# Side-chain replacements in a minibinder for a Thiothrix lacustris protein

The target was a cyclic nucleotide-binding domain-containing protein from Thiothrix lacustris.

Target sequence: MADIGEISDRFYLVIGGAVKLLHVEGEREFEVGQVEPGGLVGEMSFFDRQPRTVRLKARRSGVRLLEINRQMYNRLRIAEPYIATNLLEFVVRSLDYLVRHLSDENAKLHKQVTGLGYR

Starting binder: MSILERIRAAARSIESPQDLSDWLIYLIRQLIKIARSGGSEEAAREAREVQEEAKRILEEVRRRQ

In silico complex, binder last:
């Protein structure tokens, strides 16, 4: 799906299945979390224009995604501004869940993670 | 100026859906910066404060419309 170091011009809503989040160390991959239906993938790189820090892979059972690329997003802001604000509010709520999950895991494990849950 | 003060100040000029979307993008970027700093207890507290203040601001903006 997407790899470390890429700056994304799109992000995805998971509508079925799941996406695994992988930390890569040399040739090894370590699953650090997953995104289930209702969650977003790729939004951090899309909105802050920084490279990805984790690899994304669909789970073996498959995944259904809704893709939002930058052109579609920009047109949405102009043509359907109320829909665009609802989407952005949804992104804010998705980040709220992510930050709270990272905080809980850090309290238990006393570890620092980038963007998403780690163990 | 603190992040909360900046968020409040930027919200005072929201008059259109375009203004609201710009403010939301700014907010998203602040939350991403916090998330990328790691999951320290301080980062989680800061993110919670930002999100709670953002909810209050959104409710206020919606009442103005």
């Amino acid at each position: 799906m997407a790899d470390i170091g890429e700056i994304s011009d799109r992000f995805y809503l998971v509508i079925g299945g799941a996406v695994k989040l992988l930390h890569v160390e040399g040739e090894r991959e370590f699953e650090v979390g997953q995104v289930e239906p209702g969650g977003l993938v790729g939004e951090m790189s899309f909105f802050d224009r920084q490279p990805r820090t984790v690899r994304l892979k669909a789970r073996r059972s498959g995944v259904r995604l809704l893709e939002i690329n930058r052109q579609m997003y920009n047109r949405l802001r102009i043509a359907e501004p109320y829909i665009a604000t609802n989407l952005l509010e949804f992104v804010v709520r998705s980040l709220d869940y992510l930050v709270r999950h990272l905080s809980d895991e850090n309290a238990k494990l006393h570890k620092q993670v980038t963007g998403l849950g780690y163990r | 100026m603190s992040i909360l003060e900046r968020i409040r100040a930027a919200a005072r000029s929201i008059e259109s859906p375009q203004d609201l979307s710009d403010w939301l993008i700014y907010l998203i970027r602040q939350l991403i910066k916090i998330a990328r700093s790691g999951g320290s207890e301080e980062a989680a507290r800061e993110a919670r404060e930002v999100q709670e203040e953002a909810k209050r601001i959104l409710e206020e903006v919606r009442r103005r419309q």

All structures and binding changes described here were predicted by computer rather than measured.

## 1. L24M, A35T and R36G

Following replacements L24M, A35T and R36G, predicted binding was reduced relative to the template, the best design so far. In the binder's second helix, L24 had packed against target T85 and L88, A35 had grazed the surface, and R36 had touched target M44 and formed a salt bridge with D48. The variant could not be docked reliably. Glycine removes that charge pair and tends to destabilize helices, but its share of the loss was unknown.

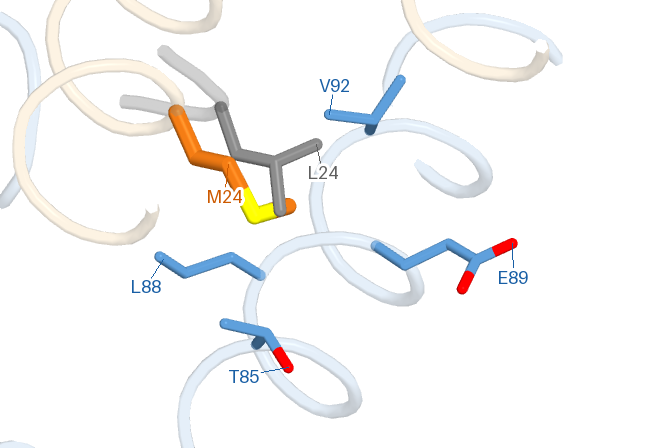
L24M beside target T85, L88, E89 and V92, with the old side chain gray, the new one orange and target residues blue. The close-ups each come from a single predicted structure, whose polar contacts are dashed; a bond that most other predictions lack is treated as absent in the text.

## 2. S37A

S37A seemed to leave predicted affinity intact. Neither side chain at this second-helix position made lasting contact with the target, so the hydroxyl was probably dispensable. The template was retained.

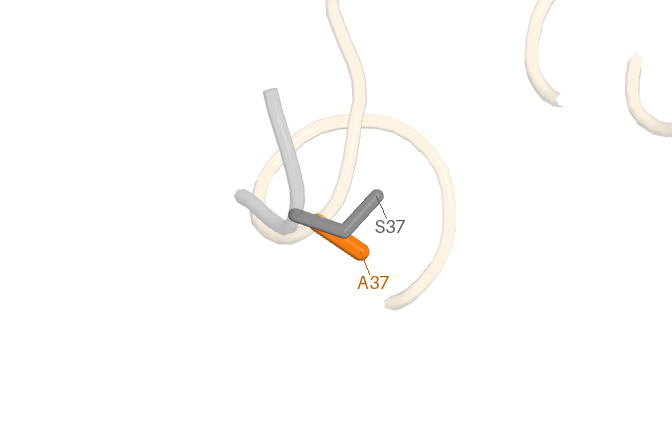
S37A, with no target residue near enough to draw.

## 3. G38N

Variant G38N had predicted affinity similar to the template's and was not kept. The loop glycine had only brushed target V113, and asparagine found no regular partner.

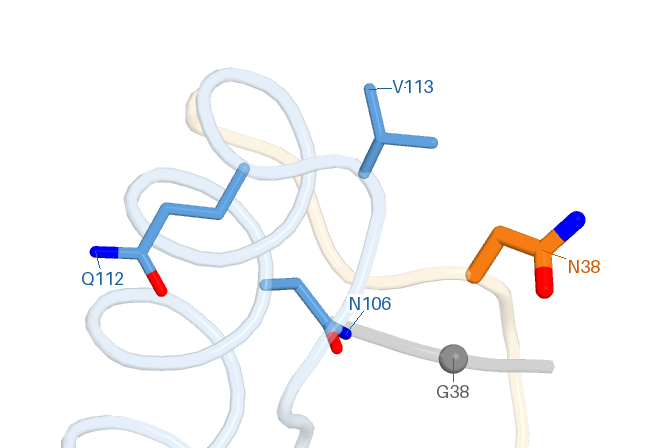
G38N with target N106, Q112 and V113.

## 4. P17V

Following P17V, predicted binding was enhanced. Valine, in the second helix, kept proline's packing against target P81 and Y82. Elsewhere, binder R36 gained a hydrogen bond to the target's P51 backbone and the binder's G39 backbone gained one to S103, while binder I25 left Y73. Valine may have preserved a nonpolar fit while letting the helix settle differently. This variant became the template.

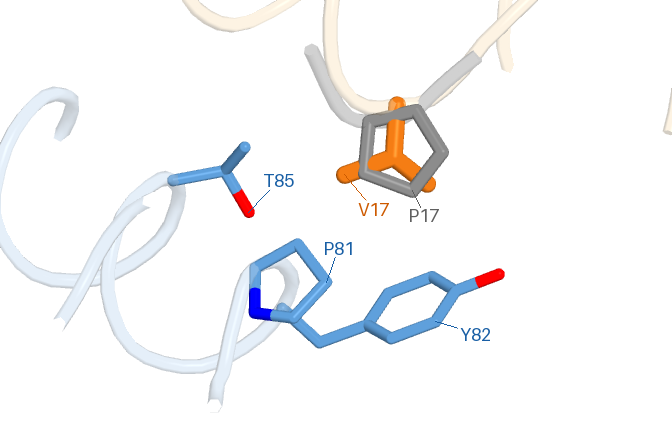
P17V with target P81, Y82 and T85.

## 5. I25V

I25V seemed to enhance predicted affinity and was carried forward. Isoleucine had packed against target R77 and L88; valine, shorter by one carbon, kept only L88, while binder A35 reached target M44. Less bulk may have let the second helix sit closer.

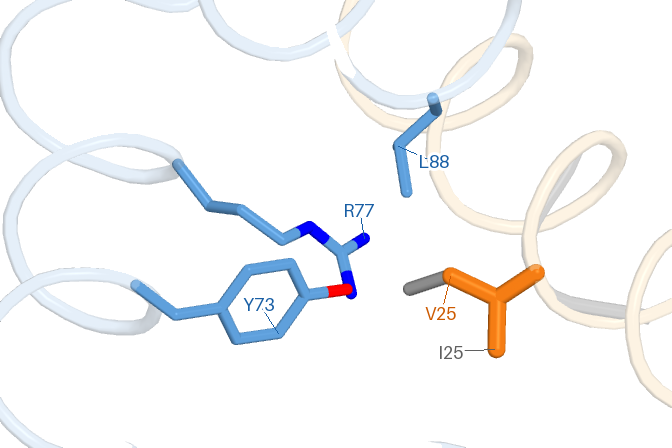
I25V with target Y73, R77 and L88.

## 6. L20Y

Variant L20Y had lower predicted affinity than the template and was dropped. Tyrosine kept leucine's contact with target T85 and added packing and a hydrogen bond to E89, but binder A35 lost M44. The ring may have shifted the second helix, at a cost the new hydrogen bond did not repay.

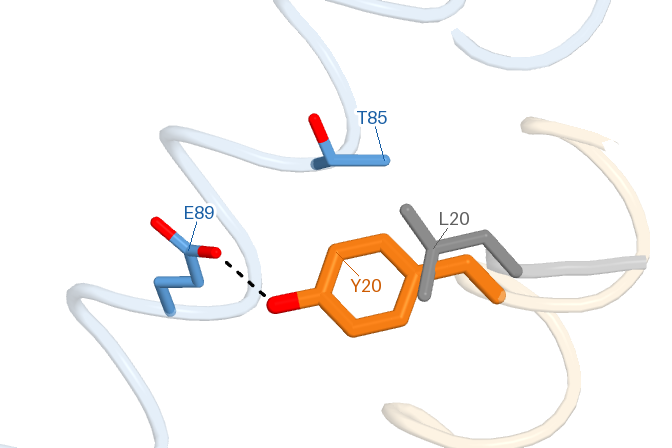
L20Y with target T85 and E89.

## 7. Q18F, S21D and A47H

Following Q18F, S21D and A47H, predicted binding was greatly enhanced, and all three entered the template.

In the second helix, Q18 had skimmed target R77 and P81, whereas phenylalanine packed against I78 and P81, nonpolar partners suited to its ring. S21 had hydrogen-bonded to target R77; aspartate lay against R77, A84, T85 and L88 and hydrogen-bonded to T85. In the third helix, histidine extended alanine's contact with target V99 to include L95.

The binder's G39 backbone also gained a hydrogen bond to target N106, and binder Q51 gained one to the V92 backbone. Binder L20, I28 and A35 lost contact with T85, L95 and M44, respectively. This variant alone could not apportion the credit.

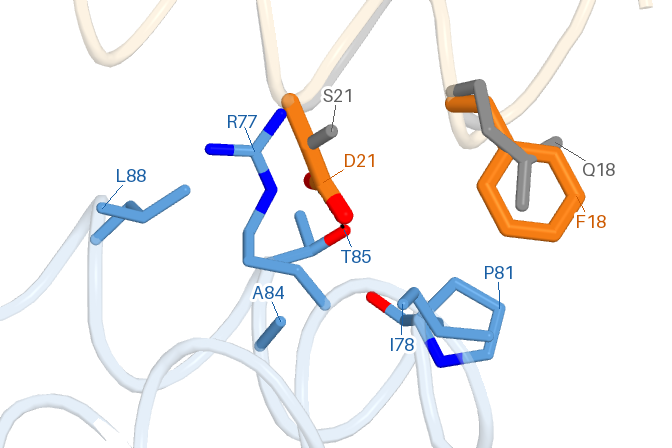
S21D and Q18F with target R77, I78, P81, A84, T85 and L88.

## 8. H47A

The reversion H47A seemed to diminish predicted affinity sharply, so histidine stayed. Alanine did not maintain the packing against target L95 and V99. Binder F18 also lost I78, I32 lost L95, and G39 lost its hydrogen bond to N106. This isolated H47 as important in the template, perhaps because its ring steadied the whole binder against the target.

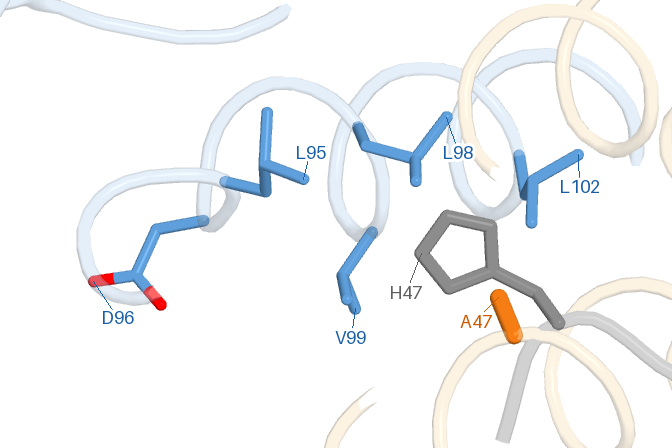
H47A with target L95, D96, L98, V99 and L102.

## 9. R48Y

Variant R48Y roughly matched the template in predicted affinity and was not adopted. Arginine in the third helix had no persistent partner, and tyrosine only grazed target R100, probably too lightly to matter.

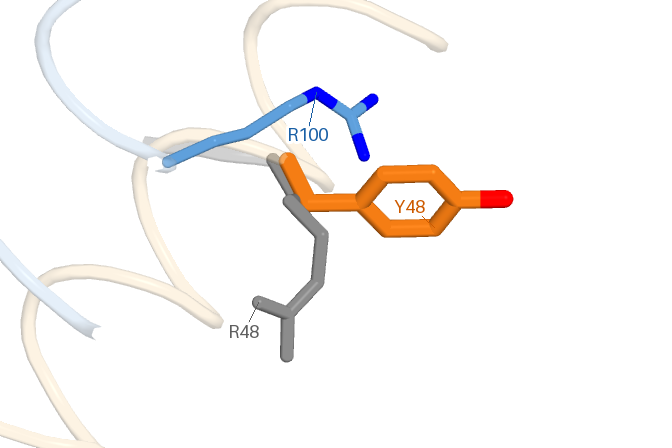
R48Y with target R100.

## 10. L24M, L31V and I32M

Following L24M, L31V and I32M, predicted binding was greatly reduced, and the template stood. Along the second helix, L24 had packed against target T85, L88 and E89, L31 against V92 and L95, and I32 against M44, D48 and L95. No dependable binding position emerged. All three replacements were nonpolar, suggesting that shape mattered as well as hydrophobicity.

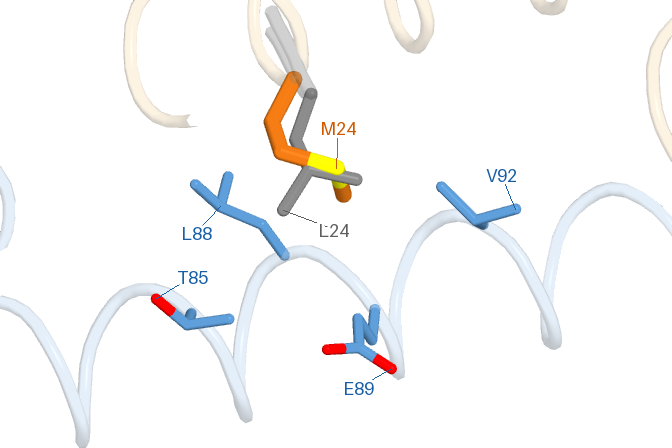
L24M, overlaid on the earlier design's pose, with target T85, L88, E89 and V92.

## 11. D22K, R29M and H47M

D22K, R29M and H47M together seemed to diminish predicted affinity severely and were discarded. Lysine lost D22's salt bridge with target R77, as expected for a charge reversal. M29 touched target D48 but lacked arginine's hydrogen bond to the F47 backbone. M47 kept target V99 but traded L95 for D96.

Binder D21 formed a salt bridge with R77 and gave up T85, which L20 regained. Binder F18 lost I78, and R48 approached the like-charged target R100. The replacement salt bridge apparently did not compensate for the combined disruption.

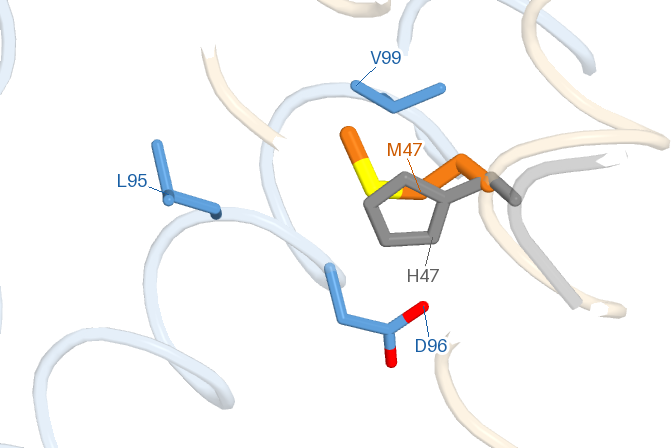
H47M with target L95, D96 and V99.

## 12. L27F, I28M and R62Q

Variant L27F/I28M/R62Q had far lower predicted affinity than the template and was set aside. L27 had rested on target V92, and I28 among F47, L88, V91 and V92. In the third helix, R62 had formed a salt bridge with target E89. The variant's placement was uncertain, so crowding of the nonpolar patch and loss of the charge pair were only possible explanations.

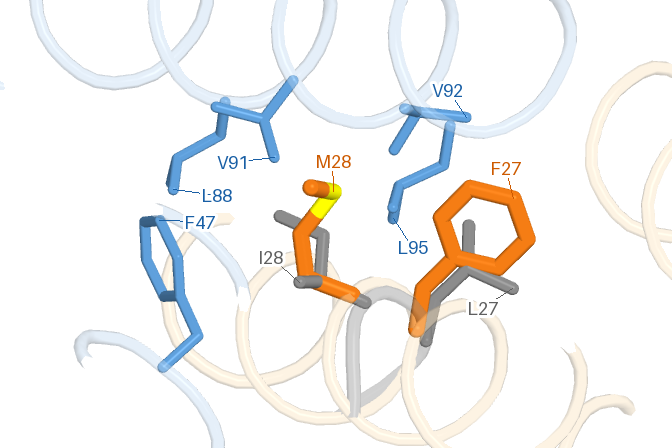
I28M and L27F, overlaid on the earlier design's pose, with target F47, L88, V91, V92 and L95.

## 13. L24N, L31F and H47I

Following L24N, L31F and H47I, predicted binding was strongly reduced, leaving the template in place. The model gave no trustworthy complex. Polar asparagine might have suited target L88 poorly, phenylalanine might have crowded V92 and L95, and isoleucine could not be assumed to copy histidine's fit against L95 and V99.

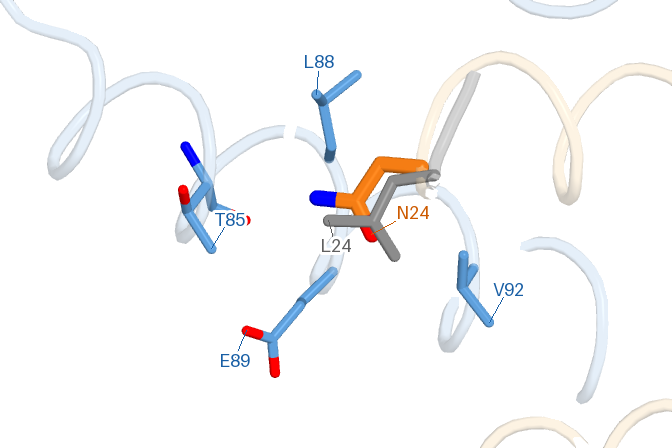
L24N, overlaid on the earlier design's pose, with target T85, L88, E89 and V92.

## 14. F18I, R29F and L31M

F18I, R29F and L31M seemed to diminish predicted affinity greatly and were not kept. The replacements removed the ring lying on target I78 and P81, eliminated the hydrogen-bond donor to the F47 backbone, and reshaped the side chain facing V92 and L95. Without a credible docked structure, their effects could not be separated.

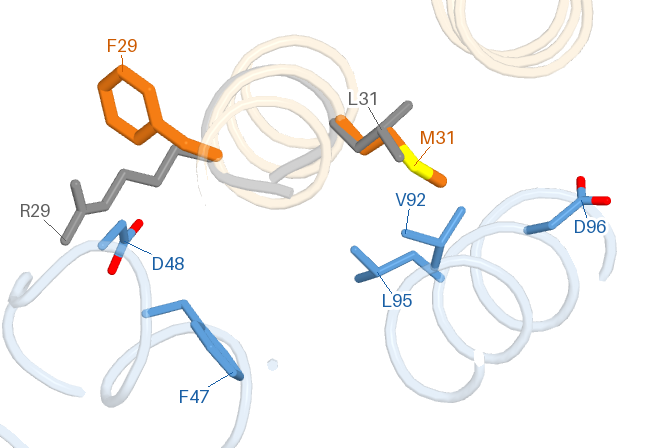
R29F and L31M, overlaid on the earlier design's pose, with target F47, D48, V92, L95 and D96.

## 15. E41Q

Variant E41Q had about the same predicted affinity as the template, which was retained. Neither residue at this third-helix position engaged the target consistently. Binder G39 lost its hydrogen bond to target N106 at little apparent cost.

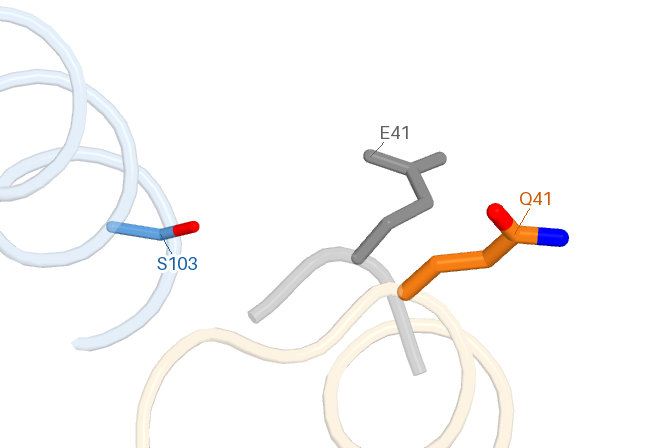
E41Q with target S103.

## 16. R29K, E41V and A44L

Following R29K, E41V and A44L, predicted binding was essentially unaltered, and the template stayed. Lysine only brushed target F47 where arginine had hydrogen-bonded, and V41 remained unengaged. In the third helix, leucine packed against target V99, which alanine had only skimmed. Binder L31 lost V92, and G39 lost N106. Gains and losses may have cancelled, or each may have been small.

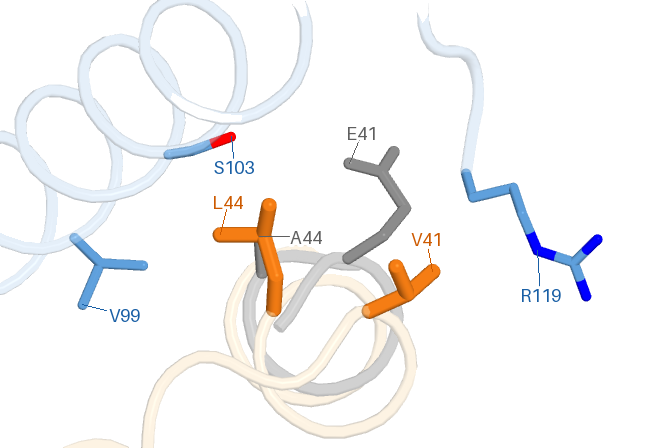
A44L and E41V with target V99, S103 and R119.

## 17. E41A

E41A seemed to leave predicted affinity intact and was not adopted. Like glutamate, glutamine and valine, alanine found no stable target partner, suggesting that this position lay outside the interface.

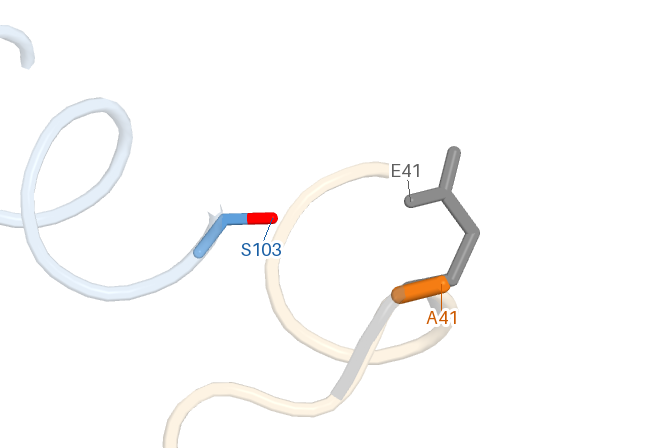
E41A with target S103.

## The resulting design

The best design was variant 7, carrying P17V, Q18F, S21D, I25V and A47H. Its predicted binding was far better than the starting design's, and its interface was modelled with confidence.

Final binder: MSILERIRAAARSIESVFDLDDWLVYLIRQLIKIARSGGSEEAAREHREVQEEAKRILEEVRRRQ

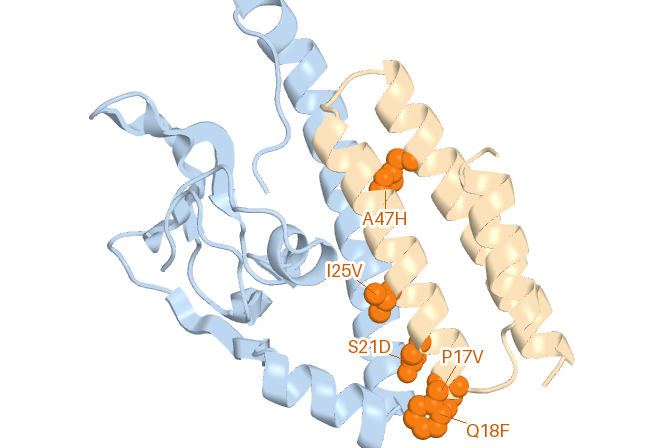
The whole final complex, with the target pale blue, the binder pale orange and side chains differing from the start as orange spheres.

## What this target wants from a binder

The predictions favored an aliphatic stripe of binder L24, V25, L27, I28, L31 and I32 across target M44, F47, L88, V91, V92 and L95. At one end, they favored binder V17 and an aromatic F18 against target I78, P81 and Y82. At the other, histidine at binder position 47, covering target L95 and V99, had the strongest individual support.

The favored design bordered this stripe with polar pairs: binder D21 with target T85, D22 with R77, R36 with D48, R62 with E89, and R29 and Q51 with the backbones of F47 and V92. None was tested alone. Binder positions 37, 38, 41 and 48 tolerated the replacements tried.

The predictions argued against alanine at binder position 47 and tyrosine at 20. They also disfavored every combination that changed binder L24, L27, I28, L31 or I32, or removed the salt bridge of D22, R36 or R62, although no single replacement within those combinations could be blamed.